Biochemist: The target is the regulatory chain of aspartate carbamoyltransferase from a TACK group archaeon.

Its sequence is: MNEDTMLVQRIANGTVVDHIPAGRALSVLRLLGEPQKRGVRVAIVMNVKSSKMGVKDLVKVEGLEIEEQTAQRLALIAPQATINIIREYEVVQKTKAVPPEVVYALLKCVSSSCITNKEREPLVTTFYRRSHKPLVYSCRYCGRDIDENEISEQLIGVSL

The starting minibinder is: DEDDDEIVEVVRILRNDGEGSLSEPPVSPEVFKELQKFFSSLTPEDLELIRDSKEAVIYLRRNKKTGKVLSIELVFR

Predicted starting complex, target first:
């Protein structure tokens, strides 16, 4: 295994989220719950050369092993991400991010005519995964598909 | 061969309010330009995340001959 992205200090224990699309590391940190605000040391490495992706980002979080539910959320903006659990300076577990089959409340339908976009309808948005590669979700109520770019636009707060 | 031509430069942002000082230490015009590009590429949410941190330190890894930025590391405390 080649650790071509470990440019600064290795961590003794914690999590390294690797293979994040370039530009998305800070959004990943937000989805992790901003552990740096609780005194957790976090390092983000950006624009790293990657044989898989050309260029990637990664996040190192010291002393925190992320949960499966958190890993699923990461997959919505980093569907190729790998999650490395580090103990005693060694990778003890490596898993791929897996997009959830159903997403509740987190995404909004892009169709202005969808009932979920009417303020007098207190409906919880629900999206079913239609495809993993490419990542596509379909609105439960109107059937409108949203793709990876639309999902990222909503979750990272960036208008194209 | 090309690995010998890399340098790591530290640019530190030290503020609870998210405001950094680029005058300490002085940076080359090339580094200053890359920092401007980096900060201008951030969303308002990204900037807020940095500003809300007690300390954020930026490291640049650059090709020594060309000055090209190879990667940027941001460390939160």
């Amino acid at each position: 295994m080649n650790e071509d992205t470990m440019l600064v200090q290795r961590i003794a224990n914690g999590t390294v989220v690797d293979h994040i699309p370039a530009g998305r590391a800070l959004s990943v940190l937000r989805l992790l719950g901003e552990p740096q605000k609780r005194g957790v040391r976090v390092a983000i490495v950006m624009n790293v050369k990657s044989s898989k992706m050309g260029v990637k980002d990664l996040v190192k979080v010291e002393g925190l092993e992320i949960e499966e539910q958190t890993a699923q959320r990461l997959a919505l903006i980093a569907p190729q991400a790998t999650i490395n659990i580090i103990r005693e300076y060694e990778v003890v577990q490596k898993t791929k991010a897996v997009p959830p089959e159903v997403v509740y409340a987190l995404l909004k339908c892009v169709s202005s005519s969808c009932i979920t976009n009417k303020e007098r309808e207190p409906l919880v948005t629900t999206f079913y995964r239609r495809s993993h590669k490419p990542l596509v979700y379909s609105c439960r109520y109107c059937g409108r598909d949203i793709d990876e770019n639309e999902i990222s636009e909503q979750l990272i707060g960036v208008s194209l | 061969d090309e690995d010998d031509d890399e340098i790591v430069e530290v640019v530190r942002i030290l503020r609870n309010d998210g405001e950094g000082s680029l005058s300490e230490p002085p940076v080359s015009p090339e580094v200053f330009k890359e920092l401007q590009k980096f900060f201008s590429s951030l969303t308002p949410e990204d900037l807020e995340l940095i500003r809300d941190s007690k300390e954020a330190v930026i490291y640049l890894r650059r090709n020594k001959k060309t000055g090209k930025v190879l990667s940027i590391e941001l460390v939160f405390r």

Where does it sit?

Structural biologist: Every structure and outcome here is a computed prediction, with no assay behind it. The binder's third strand pairs with a target strand, its I72, L74 and F76 making backbone hydrogen bonds to target M46, I44 and V42, respectively. Its second helix lies against target L26, L29 and R30, with salt bridges from binder D46 to target R30 and binder D52 to target K37.

Biochemist: What do the binder mutations L49->I and S71->T do?

Structural biologist: Computed binding goes up, making this variant the incumbent, the design that subsequent mutations build on. In the second helix, I49 keeps leucine's contact with target R30 but trades L29 and E34 for L26. On the third strand, T71 rests against target V48, which serine only grazed. Either branched side chain may fit better.

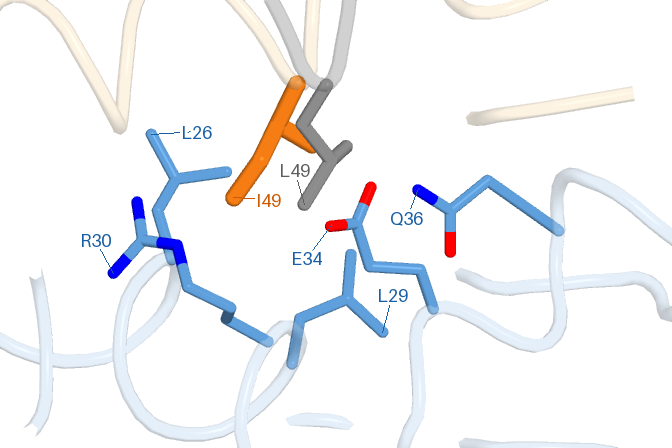
L49->I near target L26, L29, R30 and E34, with the old side chain gray, the new one orange and target residues blue. Each close-up shows one of several predicted models, with close polar atoms joined by dashes; a bond that most other predictions lack is treated as absent in the text.

Biochemist: And E2->F, L74->P and F76->A?

Structural biologist: Computed binding drops sharply, and the pose changes. F76 lay among target L26, L29, Q36, V42 and I44, whereas A76 meets target I156 and the formerly free position 2 meets target K49. The backbone bonds at 74 and 76 disappear. Proline lacks an amide hydrogen and alanine cannot fill a ring's space, so both are plausible causes.

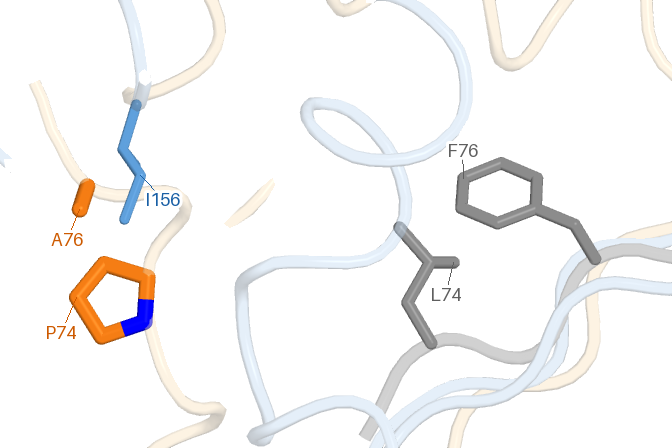
F76->A and L74->P with target I156, the old binder overlaid on the new pose.

Biochemist: What about E45->D, I72->L and V75->A?

Structural biologist: They are expected to reduce affinity, though the contacts don't show why. L72 retains the backbone bond and packing with target M46, while positions 45 and 75 stay marginal to the interface.

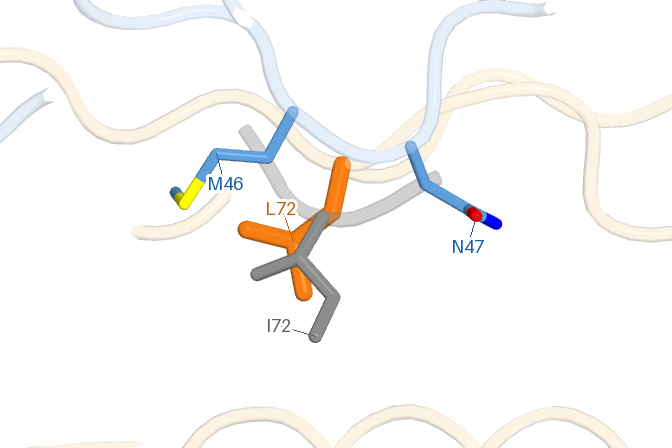
I72->L beside target M46 and N47.

Biochemist: Does D1->Y matter?

Structural biologist: Computed binding is essentially unchanged. Neither residue at this end of the binder holds a lasting target contact.

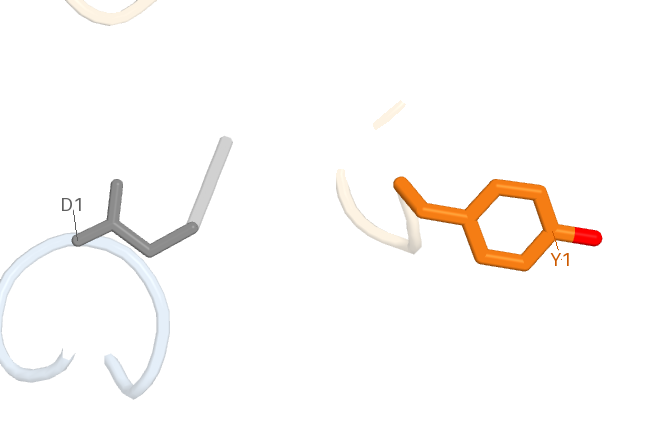
D1->Y, with the old binder overlaid on the new pose and no target residue close enough to draw.

Biochemist: And D1->L?

Structural biologist: Predicted affinity again stays level. Leucine finds no stable partner either, so the incumbent keeps D1.

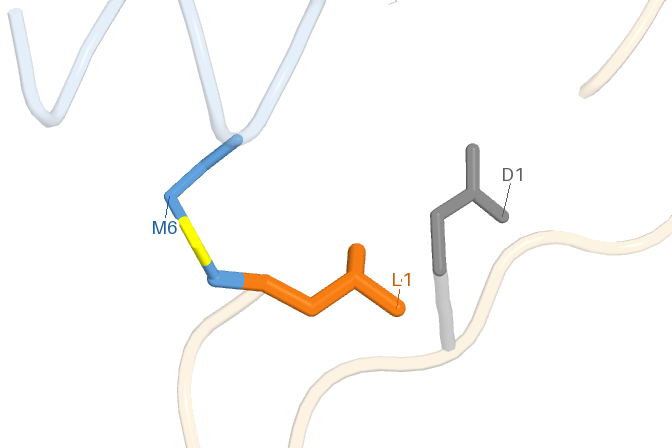
D1->L with target M6, the old binder overlaid on the new pose.

Biochemist: How does L70->Y fare, on the third strand?

Structural biologist: Computed binding hardly moves. Leucine brushed target M46 and N47, and tyrosine brushes only N47. Binder E73 gains contact with target V8, without evident benefit.

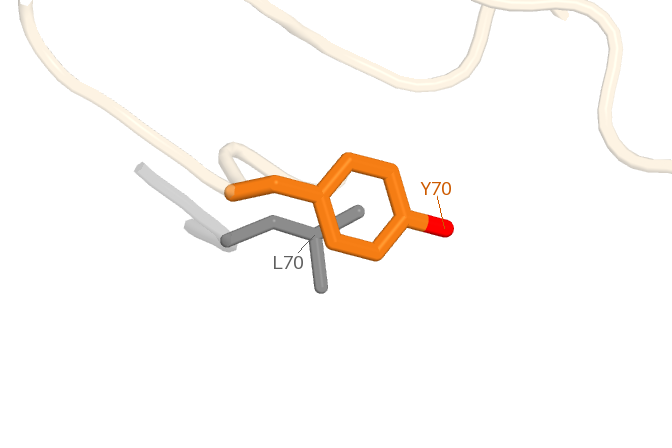
L70->Y, with no target residue close enough to draw.

Biochemist: What about R61->M, on the second strand?

Structural biologist: It is expected to reduce affinity greatly, and the binder can no longer be placed reliably. R61 has no persistent target contact in the incumbent, so contacts don't explain this. It may support the binder's own fold.

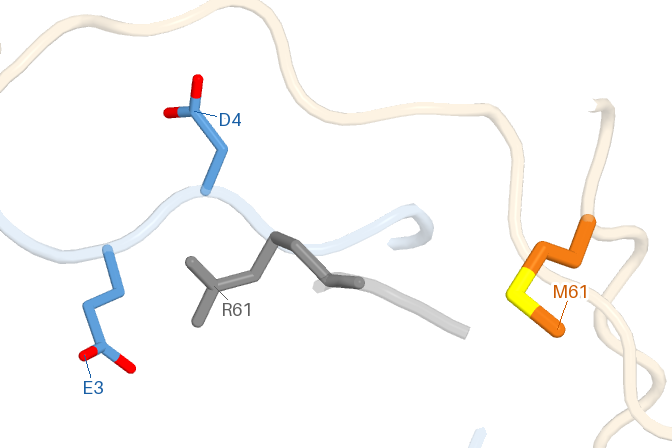
R61->M with target E3 and D4, the variant overlaid on the earlier pose.

Biochemist: And E45->P, I72->V and L74->Y together?

Structural biologist: Computed binding falls steeply, leaving no dependable pose. I72 and L74 paired with target M46 and I44, while E45 was peripheral. Tyrosine might crowd the paired strands, or proline disturb the second helix, but the effects can't be separated.

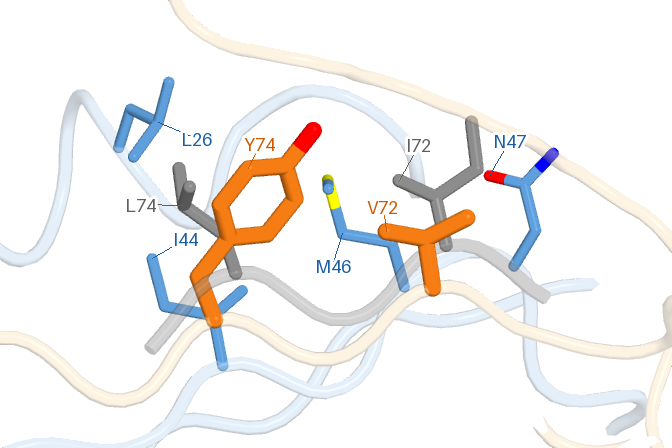
L74->Y and I72->V near target L26, I44, M46 and N47.

Biochemist: What does E73->Y do?

Structural biologist: It is expected to enhance affinity and joins the incumbent. Glutamate lay against target V45, and tyrosine covers both V45 and L7, so an aromatic ring probably suits this nonpolar patch better than a carboxylate. Binder L74 also gains target L26, while T71 loses its packing against target V48.

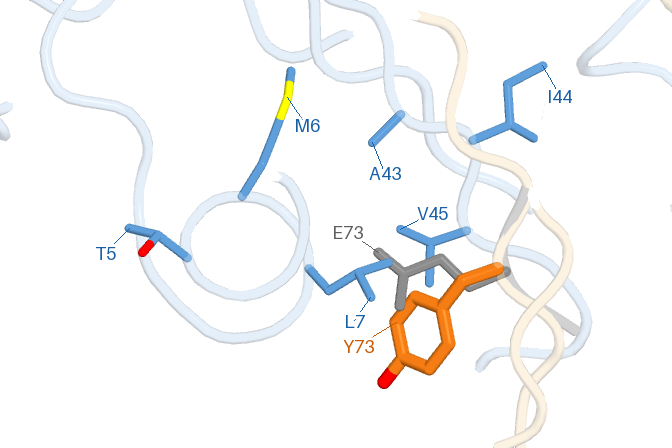
E73->Y near target M6, L7, A43 and V45.

Biochemist: What about D46->E with F76->Y?

Structural biologist: Computed binding goes far down, and no trustworthy pose emerges. D46 touched target L26 and bridged to R30, and F76 occupied a largely hydrophobic pocket. A longer acid could misalign the bridge, or the added hydroxyl could be costly to bury.

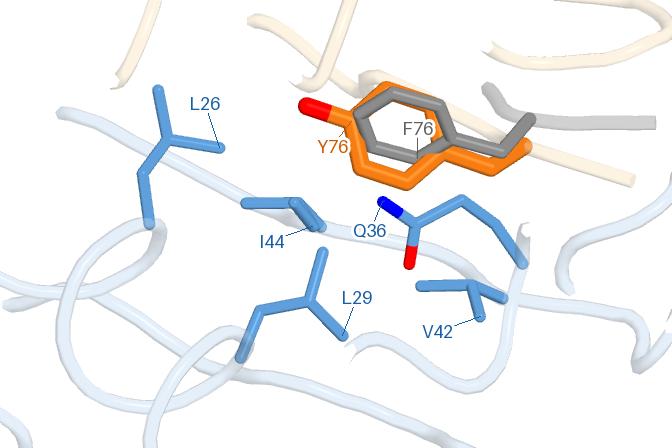
F76->Y among target L26, L29, Q36, V42 and I44.

Biochemist: And I7->W, T71->F and Y73->W?

Structural biologist: A large reduction in affinity is expected. F71 gains packing against target V45, N47 and V48, but W73 loses target L7, and binder W7 skims target E3 and D4 instead of L7. Elsewhere, L74 gains target M46 and F76 loses target L26. The bulky rings may shift the strand out of its best fit.

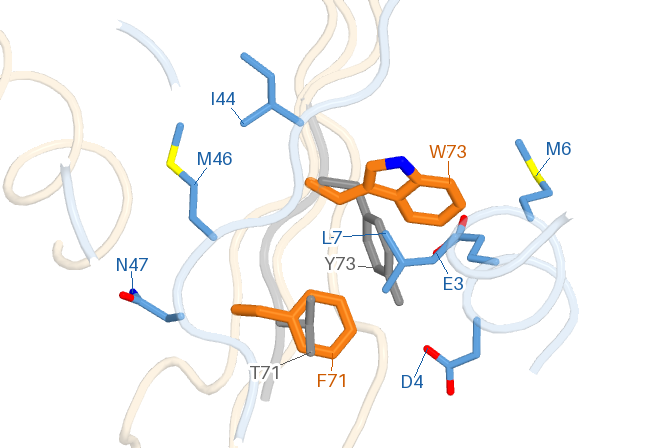
Y73->W and T71->F near target L7, I44, M46 and N47.

Biochemist: How about E2->D, L14->K and E45->F?

Structural biologist: Computed binding plunges, with the binder's placement uncertain. Of the original residues, only E45 even grazed the target, at R30, so contacts say little. Lysine in place of a first-strand leucine might destabilize the fold.

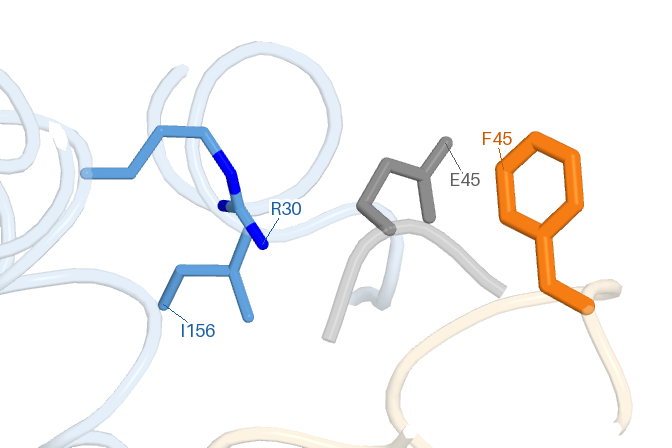
E45->F with target R30 and I156, the variant overlaid on the earlier pose.

Biochemist: What happens with I49->E and L74->V?

Structural biologist: The pair is expected to reduce affinity severely. E49 forms a salt bridge with target R30, but loses L26 and sits near the like charge of target E34. V74 keeps its backbone bond yet loses packing against target L26 and I44. The new bridge apparently cannot offset repulsion and lost hydrophobic contact.

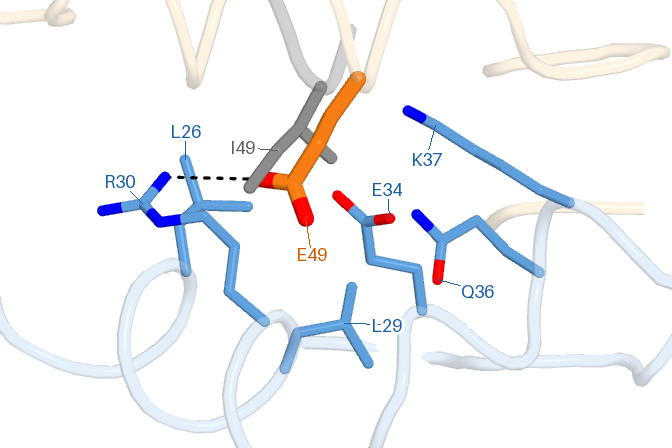
I49->E near target L26, R30, E34 and K37.

Biochemist: And F39->L, V57->T and L60->F?

Structural biologist: Computed binding goes up, and all three enter the incumbent. These positions, in the first helix and second strand, have no steady target contact before or after. Binder L74 swaps its packing from target I44 to M46, so internal repacking may adjust the interface, though no single mutation can be credited.

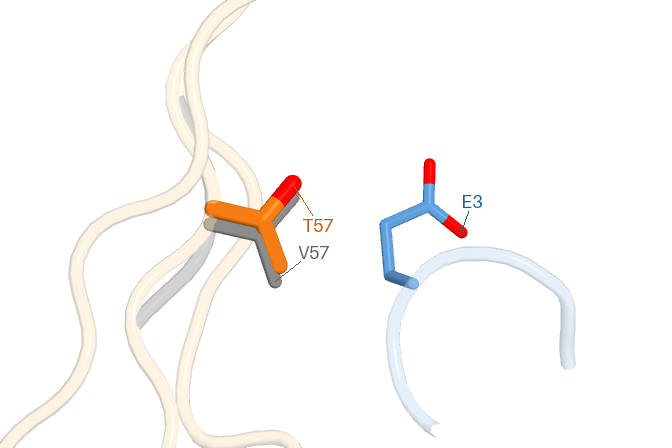
V57->T with target E3.

Biochemist: What about R12->H, D52->S and L74->I?

Structural biologist: Expected affinity is about the same, so the incumbent stands. S52 replaces the salt bridge to target K37 with a hydrogen bond. I74 loses target M46 but keeps L26 and the backbone bond to I44. Position 12 remains out of contact.

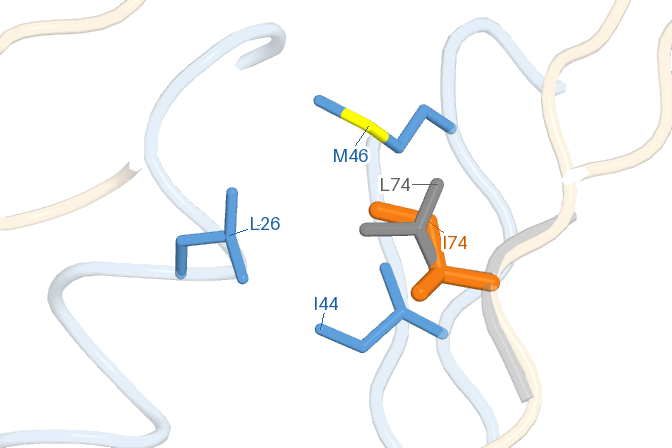
L74->I beside target L26, I44 and M46.

Biochemist: And I72->T alone?

Structural biologist: Computed binding holds steady, and I72 stays. Threonine, also beta-branched, preserves both the packing and the backbone bond with target M46.

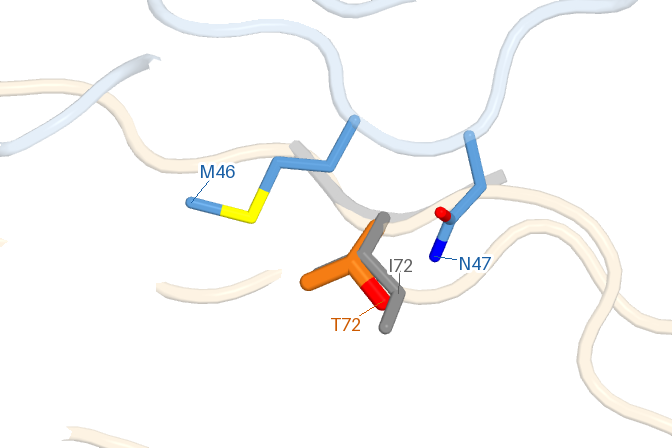
I72->T beside target M46 and N47.

Biochemist: How do D52->L, S53->L and V75->Y fare?

Structural biologist: Computed binding goes down. Where valine made only glancing contact, Y75 lies against target L7 and A43 and hydrogen-bonds to the backbone of L7 and V8. However, L52 gives up the bridge to target K37, L74 loses target L26, and position 53 still only skirts target Q36. Those losses, or exposed leucines, may outweigh the gains.

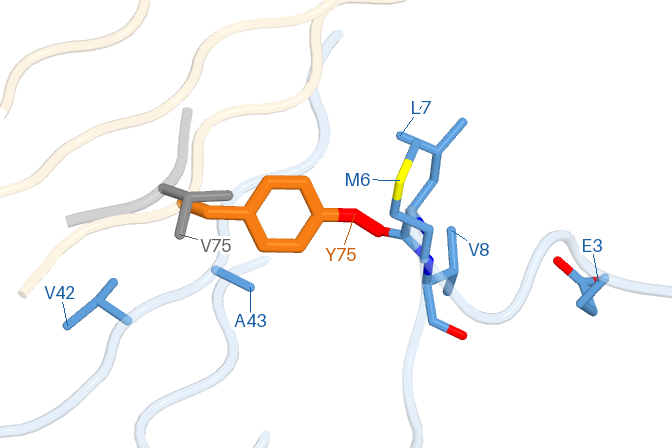
V75->Y near target L7, V8, V42 and A43.

Biochemist: What does E45->A do?

Structural biologist: No real change in affinity is expected, and it isn't kept. Glutamate just brushed target R30 and V158, and alanine still brushes R30.

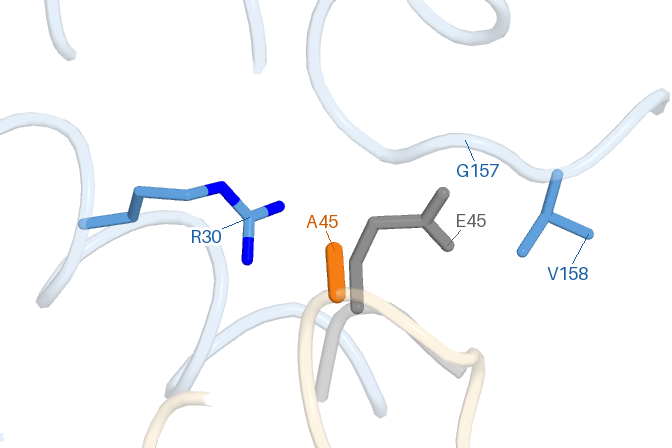
E45->A near target R30, G157 and V158.

Biochemist: Which design comes out best?

Structural biologist: The one carrying F39->L, L49->I, V57->T, L60->F, S71->T and E73->Y. Its computed binding is far above that of the starting design, and its interface is confidently predicted.

Its sequence is: DEDDDEIVEVVRILRNDGEGSLSEPPVSPEVFKELQKFLSSLTPEDLEIIRDSKEATIYFRRNKKTGKVLTIYLVFR

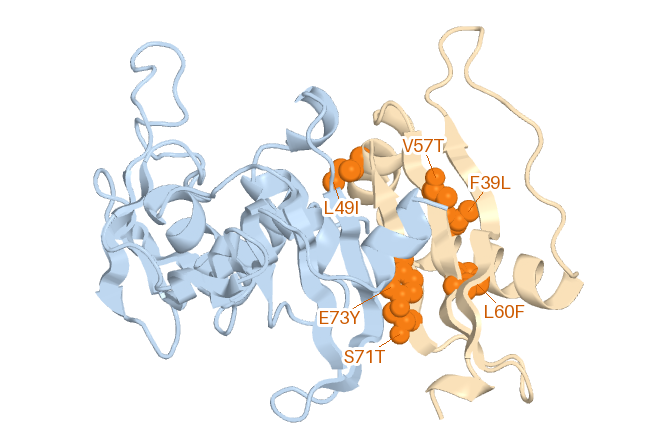
The final complex, with the target pale blue, the binder pale orange and side chains that differ from the start as orange spheres.

Biochemist: So what does this target want from a binder?

Structural biologist: The predictions favor a strand that pairs with target M46, I44 and V42 through binder positions 72, 74 and 76. Position 72 accepts isoleucine or threonine, 74 suits leucine or isoleucine reaching target L26, and phenylalanine at 76 fills the hydrophobic pocket. Tyrosine at 73, spanning target L7 and V45, is the one gain traceable to a single mutation. On the helix, they favor isoleucine at 49 against target L26, aspartate at 46 for target R30, and a polar partner at 52 for target K37.

They disfavor methionine in place of binder R61. Less certainly, because these mutations come in groups, they disfavor an acid at 49, proline, valine or tyrosine at 74, alanine or tyrosine at 76, and several bulky rings added at once. Extra contacts do not reliably raise predicted affinity, particularly when packing against target L26 is lost.